# Nanobody recognition of an alphaproteobacterial SCP2 domain

This site on an SCP2 domain-containing protein from Alphaproteobacteria poses a problem of mixed chemistry. Acidic and basic side chains lie close together across its strands and loops, with exposed leucines nearby. A binder must cover the nonpolar patches while finding partners for the polar groups it buries.

Target sequence: MTSSEKLRHGTAAWFEMVGRAMCDAASHARLPNTLTVSLVERYTDGTALPNGLIQGLRFDIVSGSPTFRAGALPDERGDITIEITTAAARSLNLLLSTDPAYAATADHFLRSGAMRVDGDLSKLGAWLALVHDPIVARTL

Starting nanobody: EVQLVESGGGQVETGGSLRLSCQASGSTSPPRREAWFRQRPGKEREFVATIRGDKSPQTYGSSVKGRFTISRDNAKSTVYLQMNSLKPEDTAVYYCYADTRKRSSWGQGTQVTVSS

Predicted starting complex, target first:
Amino acid sequence: MTSSEKLRHGTAAWFEMVGRAMCDAASHARLPNTLTVSLVERYTDGTALPNGLIQGLRFDIVSGSPTFRAGALPDERGDITIEITTAAARSLNLLLSTDPAYAATADHFLRSGAMRVDGDLSKLGAWLALVHDPIVARTL
Amino acid sequence: EVQLVESGGGQVETGGSLRLSCQASGSTSPPRREAWFRQRPGKEREFVATIRGDKSPQTYGSSVKGRFTISRDNAKSTVYLQMNSLKPEDTAVYYCYADTRKRSSWGQGTQVTVSS
Repeated sequence: MTSSEKLRHGTAAWFEMVGRAMCDAASHARLPNTLTVSLVERYTDGTALPNGLIQGLRFDIVSGSPTFRAGALPDERGDITIEITTAAARSLNLLLSTDPAYAATADHFLRSGAMRVDGDLSKLGAWLALVHDPIVARTL
Repeated sequence: EVQLVESGGGQVETGGSLRLSCQASGSTSPPRREAWFRQRPGKEREFVATIRGDKSPQTYGSSVKGRFTISRDNAKSTVYLQMNSLKPEDTAVYYCYADTRKRSSWGQGTQVTVSS
């Protein structure tokens, strides 16, 4: 998989790309070795991936070391849990963070319940803000 | 931190049975969820079965449903995978998995080989 190749949103290959992008960004952030935190993103109307898990991702930092798993288990939760419809996730992953529509669209999904966030995303670290736009660049 | 050690793998003929065990250590609380995954030759790791510590029903991958059963013995901190009616396509390294809200842990894997 090259950096110029785009991937269809919501496929196994796409979630693998997202997880690797997150791990790469987290590794470069020089996270404290005391940081242990988990994030689970799960598509509320998601279908099964080829590995039998639901569309989504689990991302772990354990003592500052990041790892991930493509796909989510049923009703899986982390320290931070994002529950989002497939359509809402696709919409956000096709908008750059610099697009004026991005913040408005995210707010709409939060207000409507298409996206719900449990937990404090800031516990992952400031590096997380750098992951979105590279993912958008590689998303169909 | 939970340490997971699988055992019970080996070679068995088609139609046979094996029981895998996964013993958890290094934590005073049981994990919120345990699961089994497997990696077949040339394939990516795939979900097999999961069990939670509450009243939720066990869930199985479609290829093993009806043949495999996941169970837990909390007194021994051990999770089992009973594998019946084994087929050559069940040949894989089987991995134990456990999570809490803060982290997940994987075992080292145990090889199961089903001969035709």

All structures and binding effects described here are inferred by computation, not observed in experiments. Numbering runs sequentially along each chain, without an antibody scheme, and residues belong to the binder unless marked as the target's. Each candidate is built on and compared with the reference, the best design up to that point.

## 1. Positions 54 and 102

The first candidate has serine in place of Asp54 in CDR2 and arginine in place of Lys102 in CDR3. Asp54 has no stable target contact, while Lys102 forms a salt bridge with target Asp79.

The pair is predicted to improve binding and becomes the reference. Ser54 remains out of contact. Arg102 lacks the salt bridge in this model but rests against target Thr36 and Asp79, and its backbone hydrogen-bonds to target Ser38. This broader contact may help, although neither replacement is isolated.

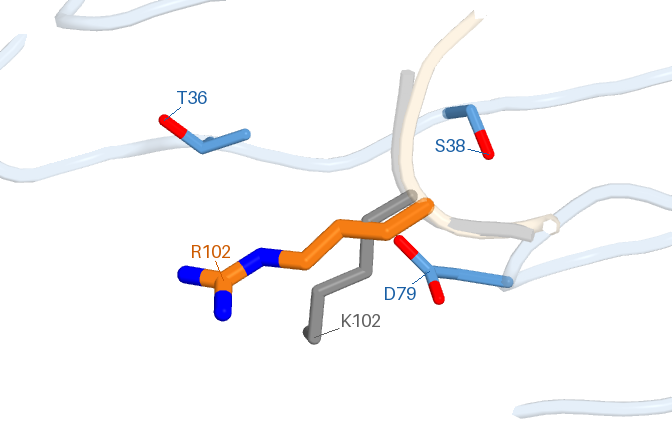
Arginine (orange) in place of Lys102 (gray), with target Thr36, Ser38 and Asp79 (blue). Throughout, dashed lines are the polar contacts of just the one model drawn; the text follows the consensus of the predictions, so the two can differ.

## 2. Positions 55 and 58

This candidate puts aspartate in place of Lys55 and threonine in place of Gln58. Neither original CDR2 residue consistently touches the target.

Predicted binding is essentially unchanged, and the reference stands. The new residues also stay clear of the target, which may explain why the charge reversal is tolerated. A salt bridge appears between Arg102 and target Asp79, without evident benefit.

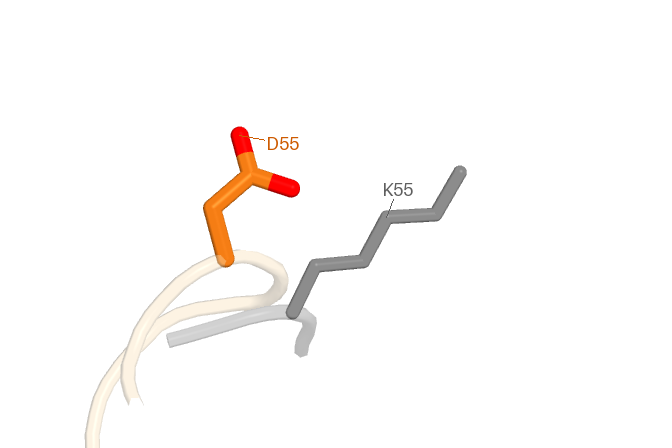
Aspartate in place of Lys55, with no target residue close enough to draw.

## 3. Positions 97 and 102

CDR3 receives aspartate in place of Tyr97 and tryptophan in place of Arg102. Tyr97 hydrogen-bonds to target Arg69 and Glu76 and lies against target Leu73. Arg102 contacts target Thr36, Ser38 and Asp79.

The combination is predicted to impair binding severely and is dropped. No reliable complex emerges. Aspartate would remove the ring and bring negative charge toward target Glu76, while tryptophan may fit poorly in a polar site.

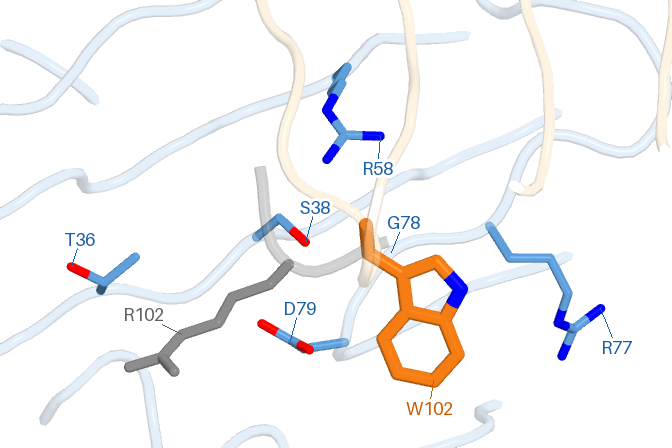
Tryptophan in place of Arg102, overlaid on the earlier pose with target Thr36, Ser38 and Asp79.

## 4. Position 34

The single replacement is asparagine in place of Glu34, a CDR1 residue without a steady target contact.

The model predicts improved binding, making this the new reference. Asn34 does not engage the target either, although Arg102 gains a salt bridge to target Asp79. That bridge brought no apparent gain in candidate 2, so the contacts leave the result largely unexplained. Removing a negative charge may help indirectly.

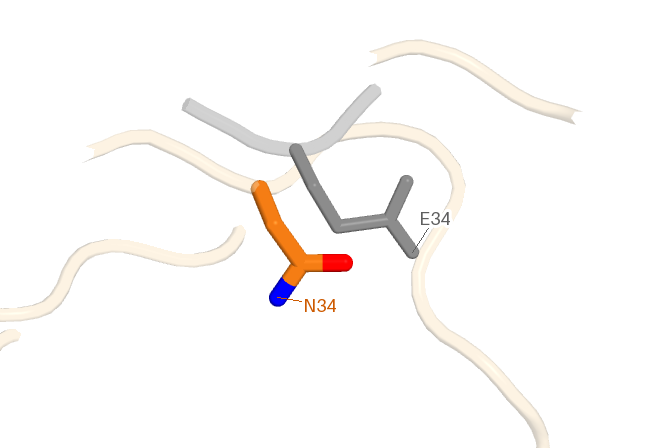
Asparagine in place of Glu34, with no target residue within drawing range.

## 5. Positions 33 and 104

Here the binder has tyrosine in place of Arg33 in CDR1 and proline in place of Ser104 in CDR3. Arg33 lies against target Leu73 and hydrogen-bonds to the backbone of target Pro74. Ser104 touches target Arg58 and hydrogen-bonds to target Asp60.

These replacements are predicted to impair binding and are not kept. Tyr33 retains contact with target Leu73 but hydrogen-bonds to target Arg58 and Glu76 instead, and Ala35 also reaches that leucine. Pro104, which cannot donate a hydrogen bond, merely touches target Asp60. The bonds from Tyr97 to target Arg69 and from Arg101 to target Ser38 disappear, suggesting a wider disturbance that outweighs the new contacts.

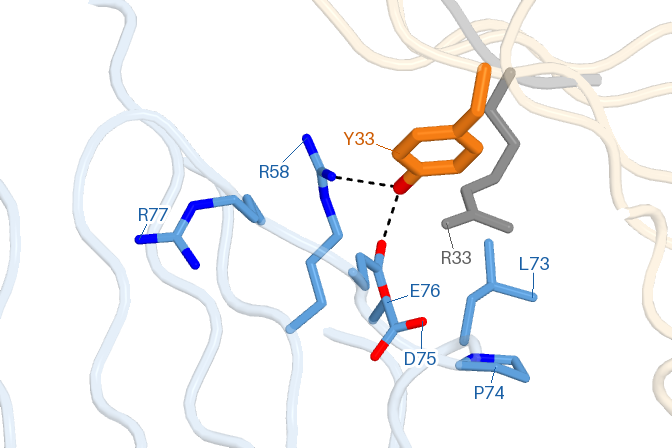
Tyrosine in place of Arg33, with target Arg58, Leu73, Pro74 and Glu76.

## 6. Positions 31 and 58

This candidate combines isoleucine in place of Pro31 in CDR1 with threonine in place of Gln58 in CDR2. Neither original residue has a lasting target contact.

Binding is predicted to improve, and both replacements enter the reference. Both positions remain out of contact, but the Ser104 backbone gains a hydrogen bond to target Asp60. Removing proline may let CDR1 settle differently. Thr58 also appeared in the neutral candidate 2, but with another partner, so the credit cannot be divided.

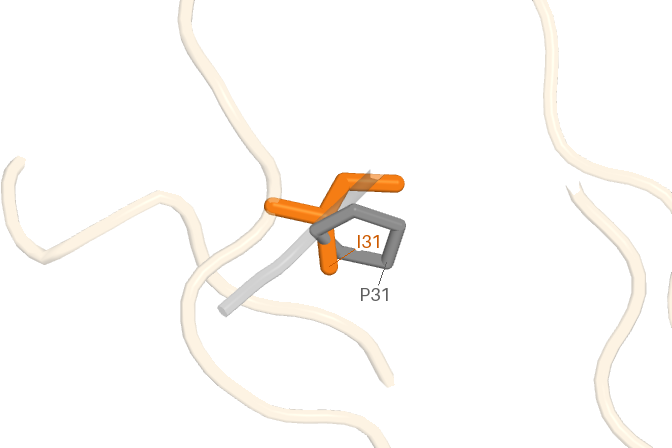
Isoleucine in place of Pro31, with no target residue near enough to show.

## 7. Positions 33 and 52

The replacements are methionine in place of Arg33 and isoleucine in place of Arg52. Arg33 contacts target Leu73 and Pro74, while Arg52 in CDR2 forms a salt bridge with target Asp75.

Together they are predicted to impair binding greatly, so the reference stays. The binder's placement becomes uncertain. Neither nonpolar side chain can reproduce arginine's hydrogen bonds or charge, which probably leaves this acidic target loop short of partners.

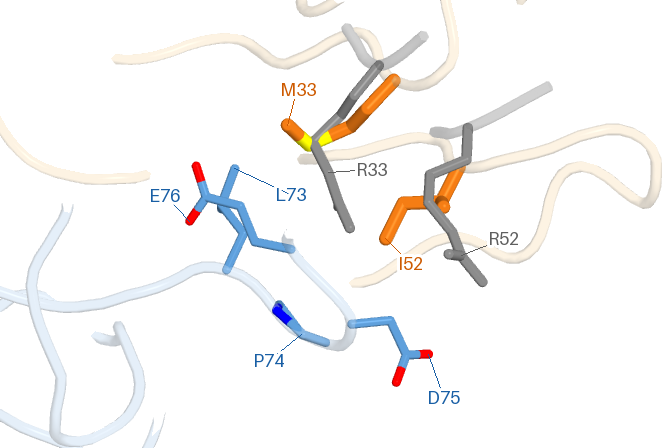
Methionine in place of Arg33 and isoleucine in place of Arg52, with target Leu73, Pro74, Asp75 and Glu76.

## 8. Positions 33 and 59

This candidate carries isoleucine in place of Arg33 and tyrosine in place of Thr59 in CDR2. Both original residues meet target Pro74, the arginine through a hydrogen bond and the threonine through close contact.

The prediction is for severely impaired binding, and the pair is discarded. No dependable binding mode is found. Losing the arginine's hydrogen bond is again a plausible cause, though the larger tyrosine could also crowd the loop.

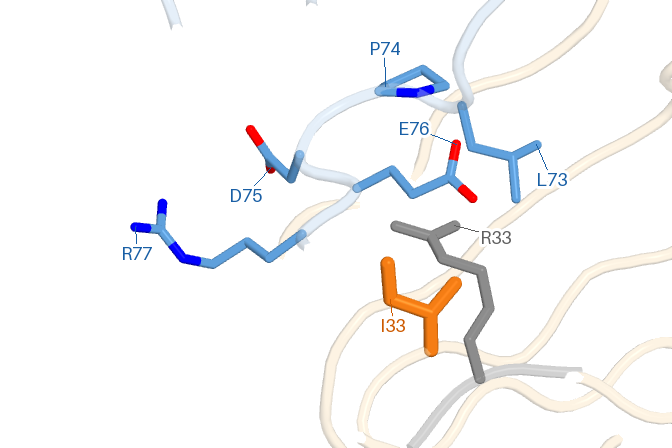
Isoleucine in place of Arg33, with target Leu73, Pro74, Asp75 and Glu76.

## 9. Positions 99 and 102

CDR3 takes lysine in place of Asp99 and tyrosine in place of Arg102. Asp99 sits near the similarly charged target Glu76. Arg102 touches target Thr36, bonds to target Ser38 through its backbone and pairs with target Asp79.

The candidate is predicted to impair binding sharply and is set aside. The nanobody adopts a different pose, with Lys99 against target Ser65, Pro66 and Thr67, and Tyr102 against target Arg20, Cys23, Asp24 and Phe68. Any relief of charge repulsion apparently fails to preserve the original interface.

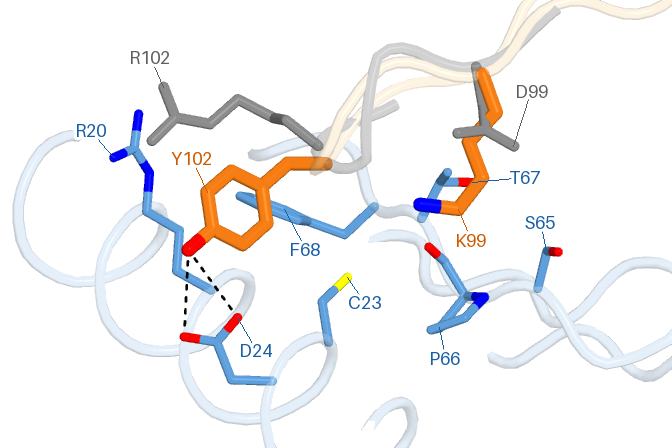
Tyrosine in place of Arg102 and lysine in place of Asp99, with the earlier binder overlaid on this candidate's pose near target Asp24, Pro66 and Phe68.

## 10. Positions 97 and 103

This candidate has leucine in place of Tyr97 and tyrosine in place of Arg103, both in CDR3. Tyr97 links target Arg69, Leu73 and Glu76, while Arg103 rests on target Thr36 and Val62.

A large impairment of binding is predicted, and neither replacement is retained. The complex cannot be modelled with confidence. Leucine is nonpolar but lacks tyrosine's hydroxyl, and a rigid ring at 103 may also fit poorly.

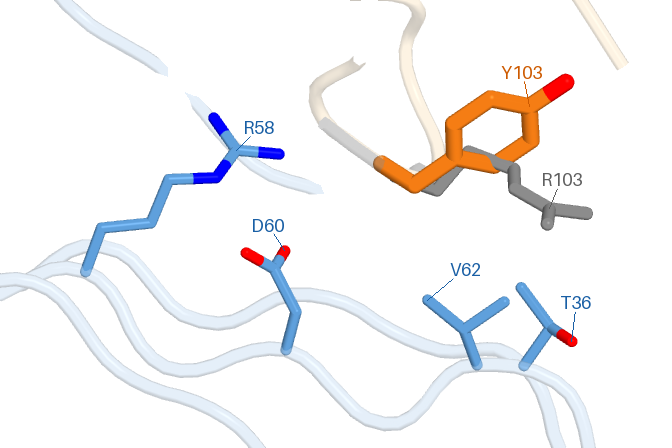
Tyrosine in place of Arg103, with target Thr36, Arg58, Asp60 and Val62.

## 11. Positions 101 and 102

The replacements are glutamate in place of Arg101 and lysine in place of Arg102. Arg101, also in CDR3, hydrogen-bonds through its backbone to target Ser38 and Arg58 and touches target Arg77 and Gly78. Arg102 contacts target Thr36, Ser38 and Asp79.

The pair is predicted to impair binding heavily, leaving the reference in place. No well-defined complex results. The starting design accommodates Lys102, so suspicion falls on glutamate, which might suit target Arg77 but would also approach target Asp79 and Asp118.

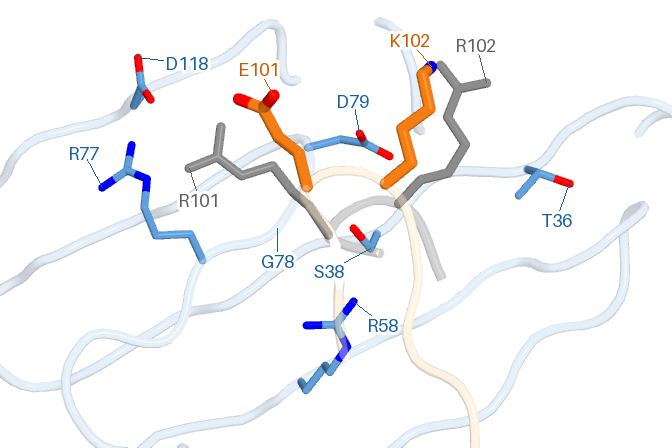
Glutamate in place of Arg101 and lysine in place of Arg102, with target Ser38, Arg77, Asp79 and Asp118.

## 12. Position 102

This candidate has only asparagine in place of Arg102, the residue that contacts target Thr36, Ser38 and Asp79.

It is predicted to impair binding and is not adopted. Asn102 keeps only the contact with target Thr36. The short, neutral side chain apparently cannot engage target Asp79, and the backbone bonding to target Ser38 is lost too.

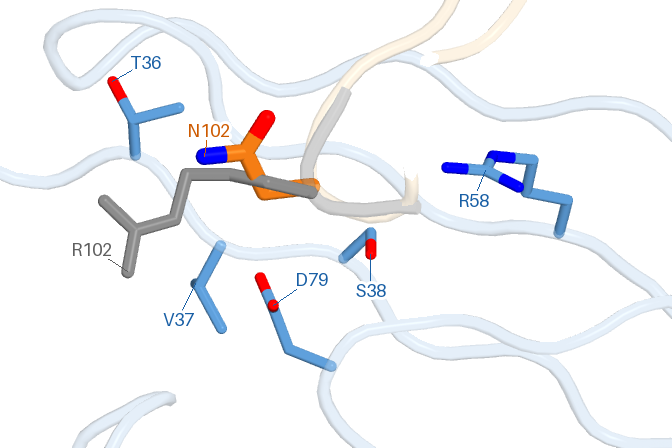
Asparagine in place of Arg102, with target Thr36, Ser38 and Asp79.

## 13. Positions 97 and 102

Here CDR3 carries lysine in place of Tyr97 and histidine in place of Arg102. The tyrosine engages target Arg69, Leu73 and Glu76, and the arginine engages target Thr36, Ser38 and Asp79.

Predicted binding is greatly impaired, and the reference holds. The binder shifts to another pose, with Lys97 at target Asp60 and Thr67 and His102 at target Cys23 and Phe68. Lysine lacks the aromatic ring and could be repelled by target Arg69, though this candidate alone cannot separate the two replacements.

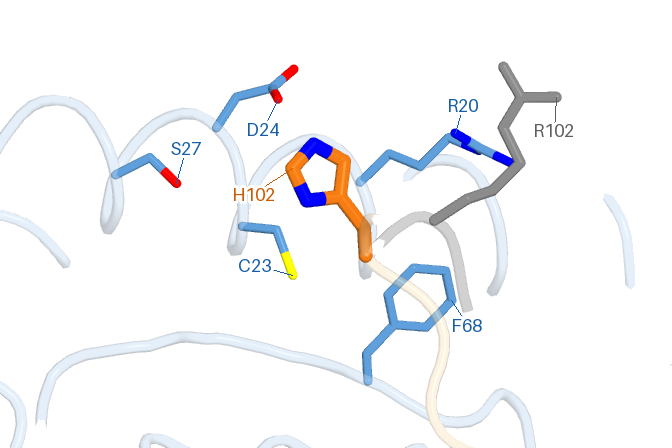
Histidine in place of Arg102, with the earlier binder overlaid on this candidate's pose near target Cys23, Asp24 and Phe68.

## 14. Position 103

The replacement is glutamine in place of Arg103, which lies across target Thr36 and Val62.

Binding is predicted to stay about the same, so arginine remains. Gln103 preserves these contacts, and Trp106 now touches target Arg69. The position seems to need a flexible side chain more than a positive charge.

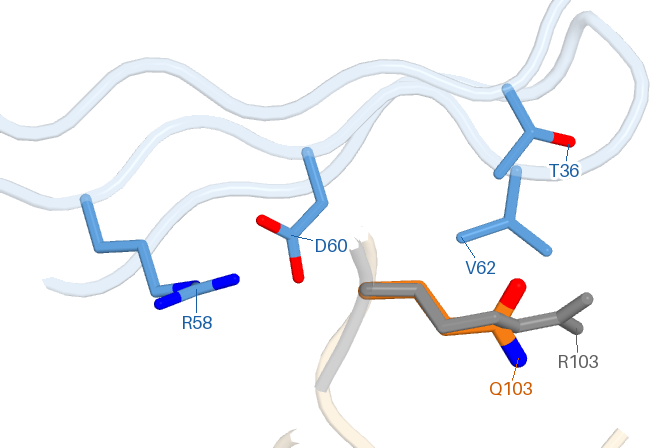
Glutamine in place of Arg103, with target Thr36, Arg58, Asp60 and Val62.

## 15. Positions 97 and 103

This candidate combines glutamate in place of Tyr97 with phenylalanine in place of Arg103. Tyr97 contacts target Arg69, Leu73 and Glu76, and Arg103 covers target Thr36 and Val62.

The replacements are predicted to impair binding drastically and are abandoned. No trustworthy arrangement is obtained. Glutamate could pair with target Arg69 but would face target Glu76. As in candidate 10, the loss of Tyr97 and the ring at 103 could each contribute.

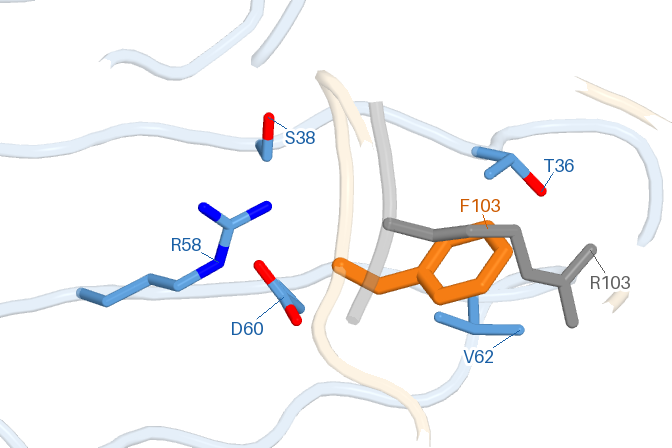
Phenylalanine in place of Arg103, overlaid on the earlier pose with target Thr36, Asp60 and Val62.

## 16. Position 102

This candidate has histidine in place of Arg102 on its own, at the position that contacts target Thr36, Ser38 and Asp79.

The prediction shows no appreciable change in binding, and the reference is retained. His102 gives up target Thr36 and Ser38 but touches and hydrogen-bonds to target Asp79. Framework Glu44 also loses its close approach to the similarly charged target Glu16. Engaging the aspartate may be what distinguishes histidine from asparagine, and this tolerance points to Lys97 as the main liability in candidate 13.

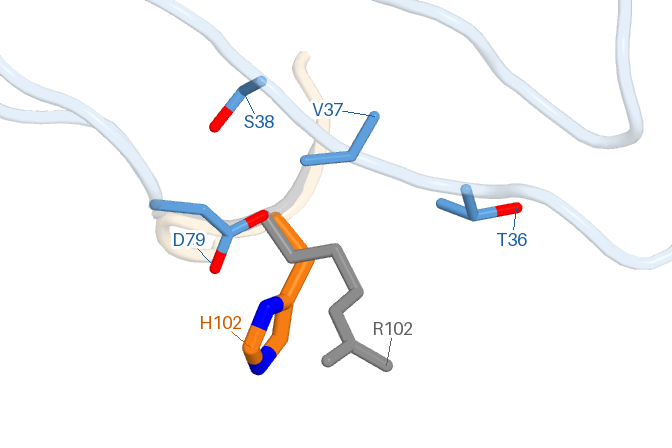
Histidine in place of Arg102, with target Thr36, Ser38 and Asp79.

## The resulting design

The best design is candidate 6, carrying Ile31, Asn34, Ser54, Thr58 and Arg102. It is predicted to bind far better than the starting nanobody, with a confidently modelled interface.

Final sequence: EVQLVESGGGQVETGGSLRLSCQASGSTSPIRRNAWFRQRPGKEREFVATIRGSKSPTTYGSSVKGRFTISRDNAKSTVYLQMNSLKPEDTAVYYCYADTRRRSSWGQGTQVTVSS

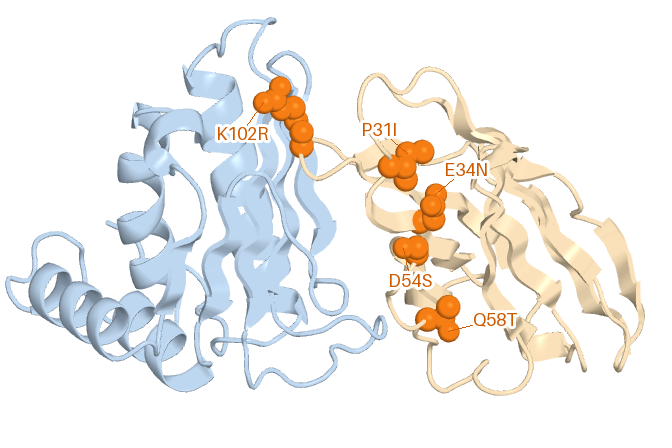
The final complex, with the target pale blue, the binder pale orange and side chains that differ from the start as orange spheres.

## What the predictions favor

The predictions favor keeping Tyr97, whose ring meets target Leu73 while its hydroxyl bonds to target Arg69 and Glu76. They also favor Arg33 and Arg52 against the loop bearing target Pro74 and Asp75, with the compact Thr59 alongside. Framework Phe37 and Phe47 cover target Leu53, although neither is varied here.

Along CDR3, the preferred arrangement has Arg101 beside target Arg77 and Gly78, and a residue at 102 that engages target Asp79, either arginine or histidine. Flexible arginine or glutamine suits 103, and Ser104 supplies hydrogen bonds to target Asp60. Positions outside the interface also matter, as Asn34 shows.

The predictions disfavor asparagine at 102. On evidence from paired replacements only, they also argue against losing Tyr97 or Arg33, placing large aromatic rings at 102 or 103, and reversing the charge at 99 or 101 merely because a like charge lies nearby.